# Fitting a minibinder to an exposed strand of PyrR

An exposed β-strand poses a double chemical problem: its backbone needs hydrogen-bond partners in the right register, while the greasy side chains around it need cover that does not smother nearby charges. This was the site on the bifunctional pyrimidine regulatory protein PyrR (uracil phosphoribosyltransferase) from Lactobacillales. All structures and outcomes here were computed, and none was measured.

Target sequence: MAKEVSDAITMKRALTRMTYEIIEKNKGVDGIVLVGIKTRGIYLAKRIAARLQQLEDVTIPVGELDISLYRDDIHHDPNAKHEPVVKDSQIGFDINDKHVILVDDVLFTGRTIRAALDALMDQGRPKTINLAILVDRGTP

Starting binder, 67 residues: NEEEEEDEDDGYNVLLLKLEIDENGELSVEVLSAEEDVEIEKIRYDGRRAWLFRIGNRESILPTARQ

Co-folded model of the target and the binder:
Amino acid sequence: MAKEVSDAITMKRALTRMTYEIIEKNKGVDGIVLVGIKTRGIYLAKRIAARLQQLEDVTIPVGELDISLYRDDIHHDPNAKHEPVVKDSQIGFDINDKHVILVDDVLFTGRTIRAALDALMDQGRPKTINLAILVDRGTP
Amino acid sequence: NEEEEEDEDDGYNVLLLKLEIDENGELSVEVLSAEEDVEIEKIRYDGRRAWLFRIGNRESILPTARQ
Repeated sequence: MAKEVSDAITMKRALTRMTYEIIEKNKGVDGIVLVGIKTRGIYLAKRIAARLQQLEDVTIPVGELDISLYRDDIHHDPNAKHEPVVKDSQIGFDINDKHVILVDDVLFTGRTIRAALDALMDQGRPKTINLAILVDRGTP
Repeated sequence: NEEEEEDEDDGYNVLLLKLEIDENGELSVEVLSAEEDVEIEKIRYDGRRAWLFRIGNRESILPTARQ
């Protein structure tokens, strides 16, 4: 119980700091849209949108990307390449000339981020693409 | 000494990056905000250009070109 309350409080504080950094680096909220990388990234993106609504009285669209790793073969070879594949892109809004912010809650893998970027660029031409990540301090 | 060091290991660091795709389809990365040290360098990985991120004691390799 105490640890779960501590994690909720630290997560809330981190999301608040992240929201302020997004506002600062974007110099406001004009044109911001959020896209969460499934699964926890979507949850975090919705919480950031709620904070933007509270702080700036703006409704921020939130989209979803589902990216999974595809194994090159099925022989349980530890040396086999794992290529990300976009399983679902439920963005649901126009990203042209928008400031797209991808949200993820784990230390990214480079191939996953590249796949997410490619999926965005297949759907439109964002003005900027940012990546917002929460990095767990307790992970070695 | 203070007894709060154990609580400082719990929590999350915020990382905000700018990602760009140039005219050749290559990815570039810029750190906009980080709450811990982040090192980014160009490397060659498996004969290709890539970005190496060092964030604390973690590493991630981000290919510069579309696969």

In the starting model, the binder's first strand paired with the target between Ile129 and Arg137, while its fifth lay against target Leu107 to Ile113. Each mutant was made from the best design so far and compared with it.

## Glu35Val

Binder Glu35, in a loop, formed a salt bridge with target Arg17. Predicted binding after the swap was worse than that of the starting design. Valine only grazed target Arg17 and Arg137, and losing the charge pair was the likely cost.

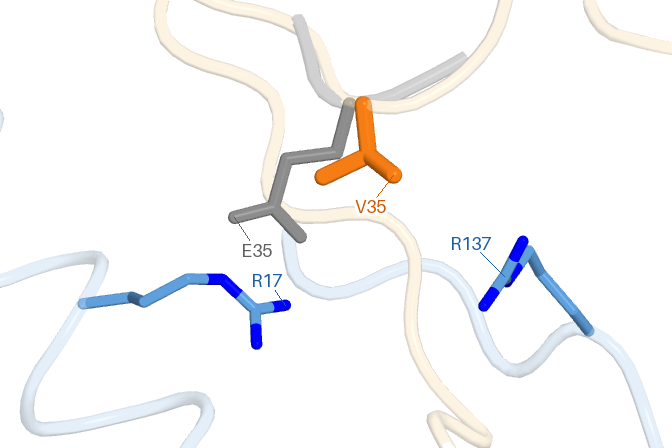
Glu35Val beside target Arg17 and Arg137, with the old side chain gray, the new one orange and target residues blue. These views use one predicted model apiece and draw its polar contacts as dashes; some don't hold up in repeat predictions, and the text doesn't count them.

## Trp51Phe

Binder Trp51, on the fourth strand, had no lasting contact with the target. Given phenylalanine, the model expected improved binding, and the swap was carried forward. Phe51 made no steady contact either, although binder Tyr12 now packed against and hydrogen-bonded to target Asp7. Any benefit was presumably indirect.

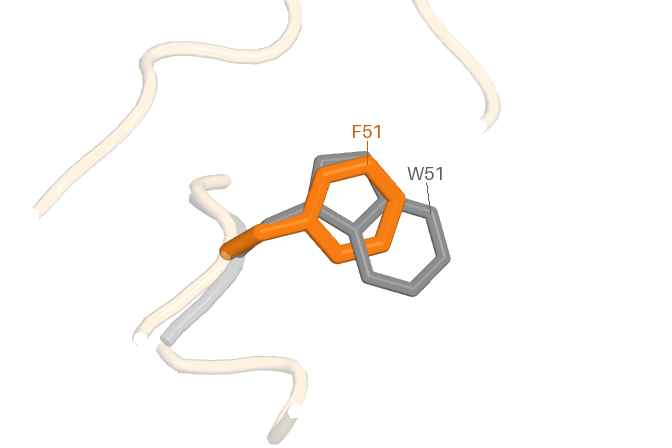
Trp51Phe, with no target residue near enough to draw.

## Tyr12Arg/Gly25Leu/Ile55Met/Leu62Lys

Binder Tyr12 lay against target residues including Met11 and Leu134, and Gly25 made a backbone hydrogen bond to target Arg114. Binder Ile55 touched target Val135, and Leu62 covered target Gly110, Ile113 and Arg114. This mutant was predicted to be a weaker binder than the best design so far. Arg12 paired with target Asp136 but left Met11, and Lys62 moved to target Leu107, while the other two positions kept their contacts. Trading nonpolar cover for charge may have hurt.

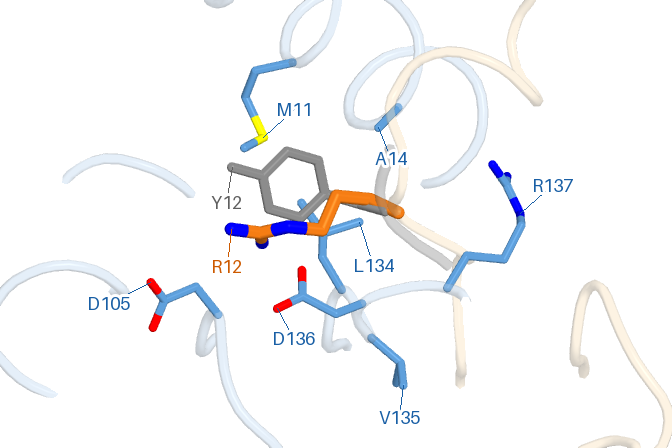
Tyr12Arg among target Met11, Leu134 and Asp136.

## Ser60Met

Binder Ser60 rested on target Phe108 and hydrogen-bonded to the backbone of Gly110. Following the swap, the target was predicted to be bound about as well as before. Methionine gave up that bond and packed against target Gly110 and Ile113, perhaps an even trade. Serine stayed.

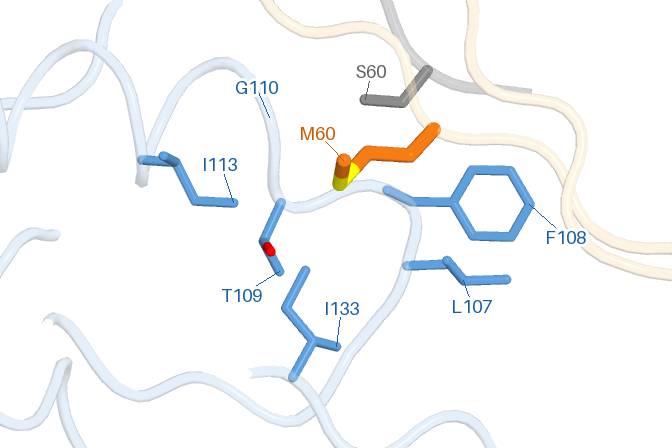
Ser60Met near target Phe108, Gly110 and Ile113.

## Leu17Met/Glu35Asp/Glu36Arg/Ile61Val

Binder Leu17 paired with and packed on target Leu131, and Glu35 bridged to target Arg17. Binder Glu36 and Ile61 hardly reached the target. With these swaps, the binder was predicted to bind worse. Met17 and Asp35 preserved those interactions, and Val61 gained a backbone bond to target Gly110. Arg36, however, sat near target Arg137, making repulsion the leading suspect.

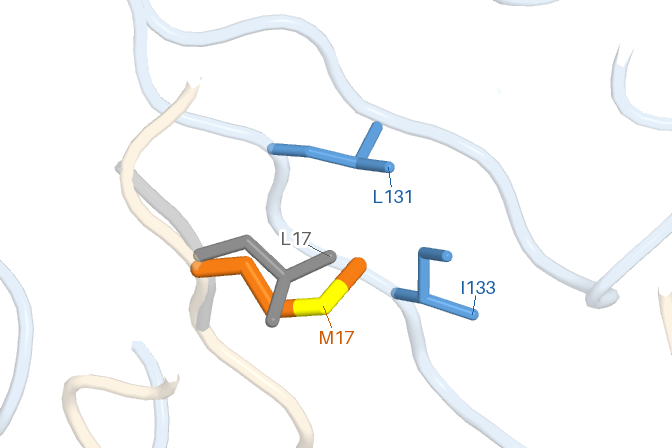
Leu17Met beside target Leu131 and Ile133.

## Tyr12Phe/Lys18Arg/Arg58Leu/Leu62Gly

Binder Tyr12 hydrogen-bonded to target Asp7, Lys18 skimmed target Asn130, Arg58 bonded to the backbone of target Asp136, and Leu62 packed around target Ile113. Modelled binding was far worse than that of the best design so far. The pose shifted, the Asp7 and Asp136 bonds vanished, and Gly62 left Ile113 uncovered. These losses apparently outweighed a new bond from Arg18 to target Asn130.

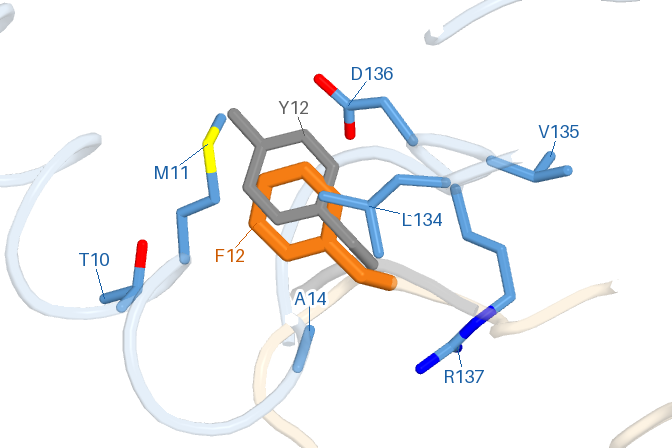
Tyr12Phe among target Met11, Ala14, Leu134 and Asp136.

## Glu5Asn

Binder Glu5, in the N-terminal loop, had no steady partner on the target. The model expected essentially unaltered binding. Asparagine found no partner either, and the mutant was set aside.

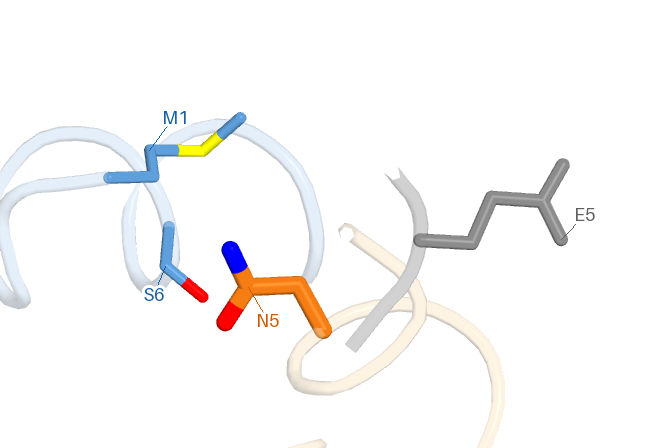
Glu5Asn near target Met1 and Ser6, with the old binder laid onto the new pose.

## Glu5Asn/Asn13Val/Ile55Phe/Ala65Glu

Binder Asn13 paired with the backbone of target Val135 and hydrogen-bonded to Arg137, while Ile55 packed on that same valine. Binder Glu5 was free, and Ala65 brushed target Arg114. This mutant was predicted to be a stronger binder, and it became the best design so far.

Val13, a good strand former, kept the backbone pairing and packed on target Val135 and Arg137. Phe55 spanned target Leu107 and Val135, while Asn5 and Glu65 added no contacts. Elsewhere, binder Glu36 bridged to target Arg137, Phe53 reached target Leu107, and Arg58 bonded to the backbone of target Thr139. Fuller burial of the nonpolar patch is a plausible explanation, though no single swap can be credited.

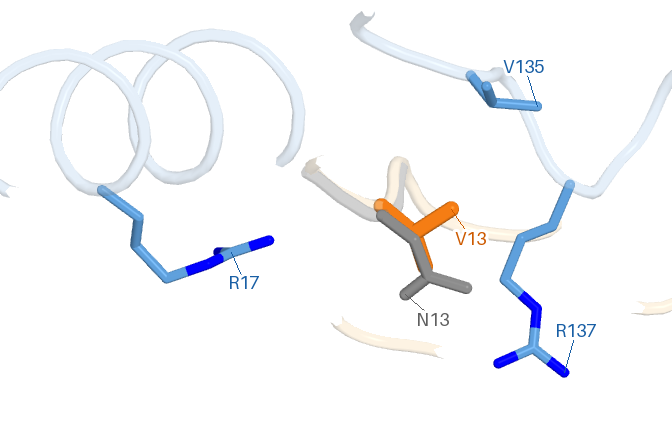
Asn13Val beside target Arg17, Val135 and Arg137.

## Lys18Asp

Binder Lys18 made only glancing contact with target Thr128 to Asn130. Predicted binding was on par with the best design so far, and lysine stayed. Aspartate hydrogen-bonded to target Asn130, but a bond at this presumably exposed spot may offer little that water does not.

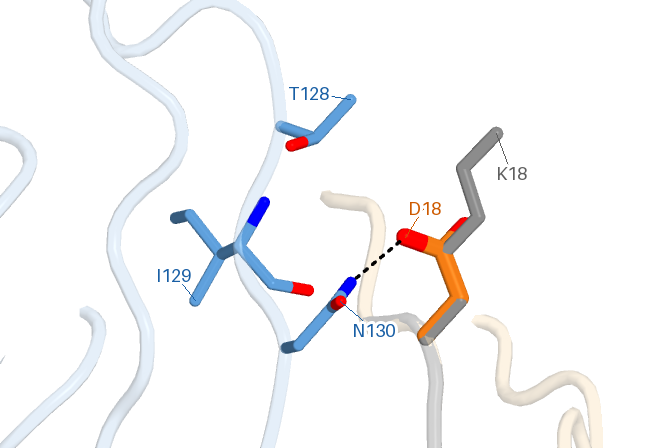
Lys18Asp beside target Thr128, Ile129 and Asn130.

## Leu15Lys/Glu35Met/Glu36Asn/Glu59His

Binder Leu15 paired with and packed on target Ile133. Binder Glu35 and Glu36 bridged to target Arg17 and Arg137, respectively, and Glu59 grazed target Leu107. The model expected the target to be bound far worse. Lys15 held on to Ile133, but the other new residues had no steady contacts. Losing both salt bridges while putting a charge beside a nonpolar side chain probably explained the drop.

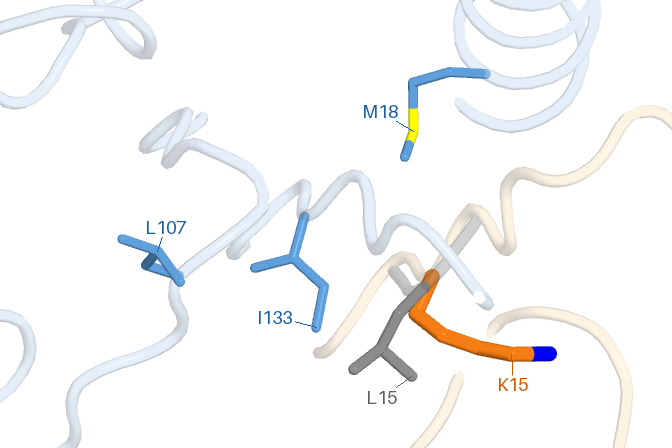
Leu15Lys among target Met18, Leu107 and Ile133.

## Glu6Ala

Binder Glu6 had no regular contact with the target. With alanine there, the binder was expected to bind no differently. Ala6 was equally unengaged and was not kept.

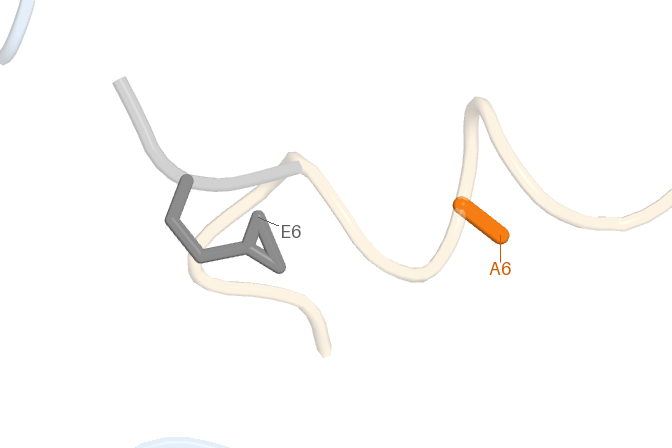
Glu6Ala, with the old binder laid onto the new pose and no target residue close enough to show.

## Glu8Pro

Binder Glu8 lay in the same loop, also without a partner. Computed binding matched that of the best design so far, which was retained. Proline restricts the backbone, but it made no lasting contact, and this stretch seemed to contribute little.

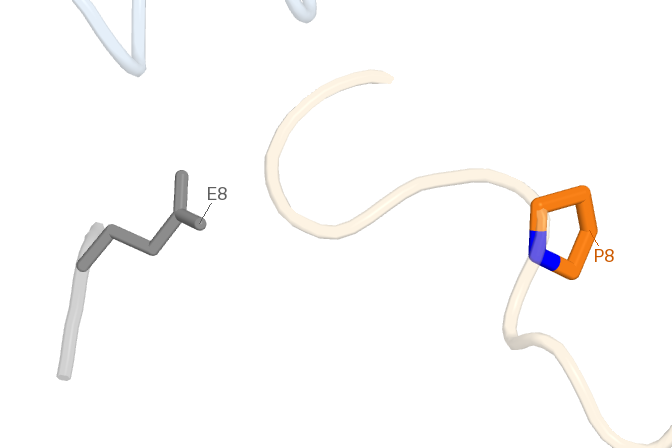
Glu8Pro, with the old binder laid onto the new pose and no target residue within drawing range.

## Ile21Leu

Binder Ile21, on the first strand, packed against target Leu117. The model expected unchanged binding. Leucine made the same contact, suggesting that branching mattered little here, and isoleucine stayed.

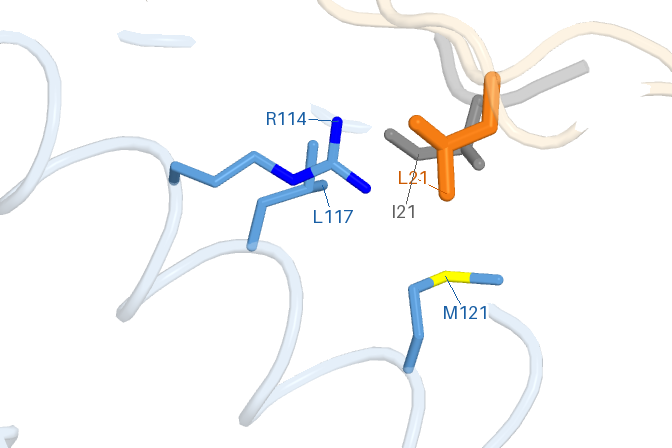
Ile21Leu near target Arg114, Leu117 and Met121.

## Leu19Tyr/Glu36Phe/Ser60Gly/Leu62Asn

Binder Leu19 packed on target Leu117 and Leu131, and Glu36 bridged to target Arg137. Binder Ser60 and Leu62 together covered target Leu107, Phe108, Gly110 and Ile113. This mutant was modelled as a far weaker binder. Tyr19 kept its contacts and added target Ile113, but Phe36 exchanged the salt bridge for packing on target Val135. Gly60 and Asn62 largely let go of the patch around target Phe108, likely compounding that loss.

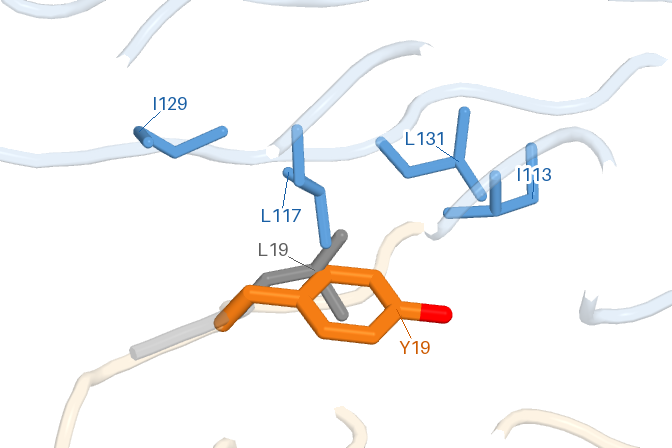
Leu19Tyr among target Ile113, Leu117, Ile129 and Leu131.

## Tyr12Arg/Leu19Met/Glu36Gln/Phe53Tyr

Binder Tyr12 lay on target Thr10, Met11, Leu134 and Asp136, and Leu19 on target Leu117 and Leu131. Binder Glu36 paired with target Arg137, and Phe53 covered target Leu107 and Phe108. The target was predicted to be bound far worse. Arg12 again bridged to target Asp136, but Gln36 lost its charge pair, Met19 left Leu131, and Tyr53 scarcely reached Phe108. The extra hydroxyl may have suited that greasy patch poorly, though its effect was not isolated.

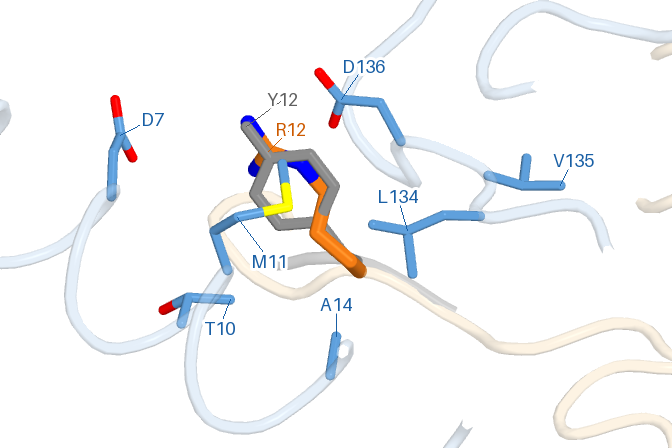
Tyr12Arg near target Thr10, Met11, Leu134 and Asp136.

## Leu19Asn/Arg58Glu/Glu59Leu/Leu62Met

Binder Arg58 hydrogen-bonded to backbone at target Asp136, Thr139 and Pro140, while Glu59 barely met the target. Binder Leu19 and Leu62 made the nonpolar contacts described above. With these swaps, the binder was predicted to bind worse. Glu58, unable to donate hydrogen bonds as arginine does, lost the whole network, a probable cause. Asn19 also left target Leu131 and Met62 left target Phe108, which Leu59 only brushed.

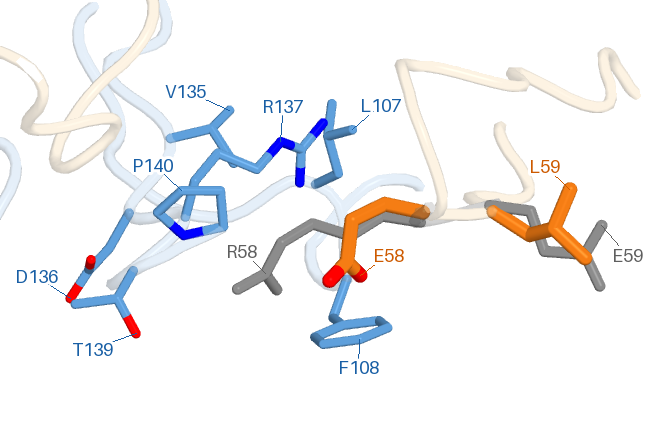
Arg58Glu and Glu59Leu near target Leu107, Phe108, Asp136, Thr139 and Pro140.

## Leu17Phe

Binder Leu17 met target Leu131 through both backbone and side chain. Predicted binding was level with that of the best design so far. Phenylalanine kept both interactions, so the ring seemed to fit without adding much. Leucine was retained.

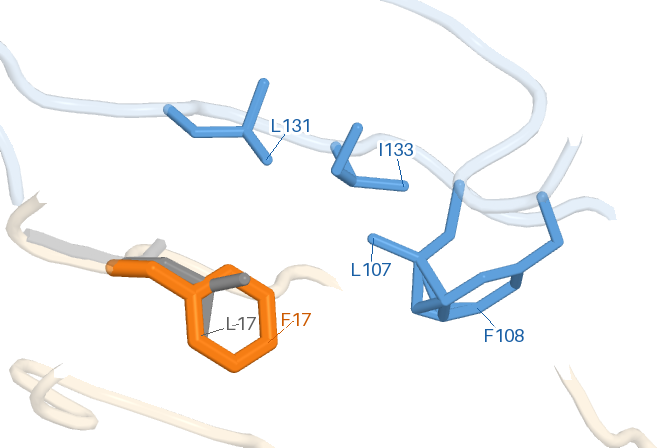
Leu17Phe among target Leu107, Phe108, Leu131 and Ile133.

## Tyr12Pro/Leu17Met/Phe53Gln/Phe55His

Binder Tyr12 and Leu17 sat on the pairing strand, against target Leu134 and Leu131, while Phe53 and Phe55 covered target Leu107, Phe108 and Val135. The model expected greatly diminished binding. Met17 kept its contacts, but Gln53 and His55 disengaged, the pose shifted, and binder Gly11 lost its backbone bond to target Arg137. Proline may have distorted the strand just as the more polar residues uncovered the patch.

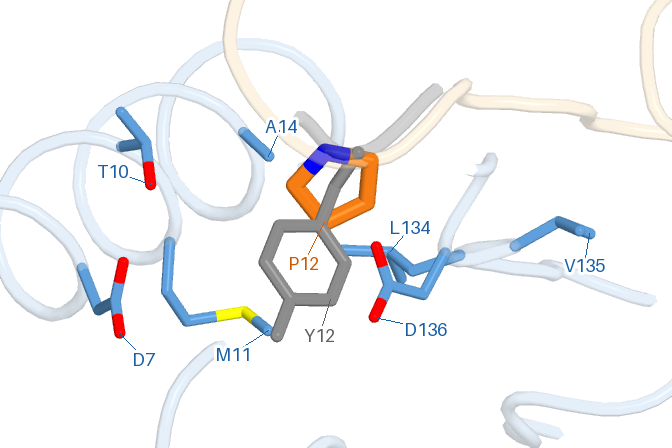
Tyr12Pro near target Met11, Ala14 and Leu134.

## Tyr45Asn

Binder Tyr45, on the third strand, lightly touched target Arg111. The mutant was predicted to be no different a binder from the best design so far, and it was not kept. Asparagine was just as peripheral, so the ring had apparently contributed little.

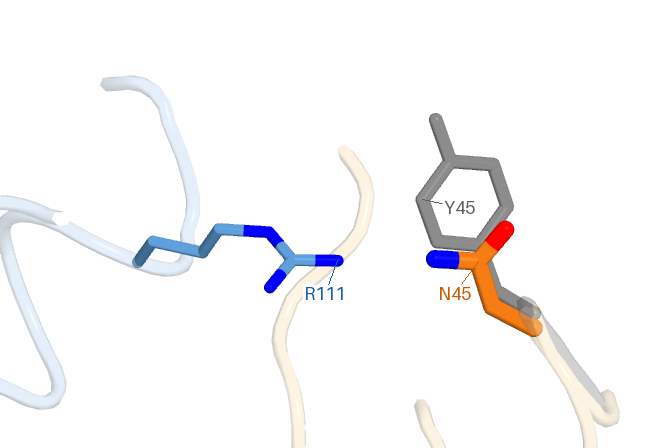
Tyr45Asn beside target Arg111.

## The overall best design

The best design carried Trp51Phe together with Glu5Asn/Asn13Val/Ile55Phe/Ala65Glu. It was predicted to bind better than the start, and its interface was modelled with confidence.

Final sequence: NEEENEDEDDGYVVLLLKLEIDENGELSVEVLSAEEDVEIEKIRYDGRRAFLFRFGNRESILPTERQ

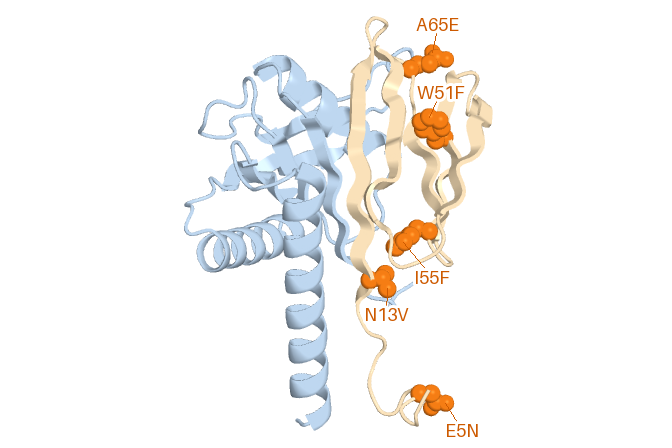
The final complex, with the target pale blue, the binder pale orange and side chains that differ from the start as orange spheres.

## What this target wants

The predictions favored an intact edge strand, with binder positions 11, 13, 15, 17 and 19 pairing with target Arg137, Val135, Ile133, Leu131 and Ile129. Its side chains were best left largely nonpolar: tyrosine at 12, valine at 13, leucine at 15 and 19, and leucine or phenylalanine at 17. Behind it, the favored design placed binder Phe53, Phe55 and Leu62 over target Leu107, Phe108, Ile113 and Val135. Binder position 60 accepted serine or methionine.

At the rim, the model preferred acids at binder positions 35 and 36, facing target Arg17 and Arg137, and arginine at 58 to bond with the target's backbone from Asp136 to Pro140. Binder positions 5, 6, 8, 18, 21 and 45 tolerated the single swaps tried.

The predictions argued against removing those acids, placing a positive charge beside target Arg137, putting proline in the pairing strand, or substituting small or polar residues over the greasy patch. Of these warnings, only the loss of Glu35 was tested alone; the rest are inferences from combined swaps.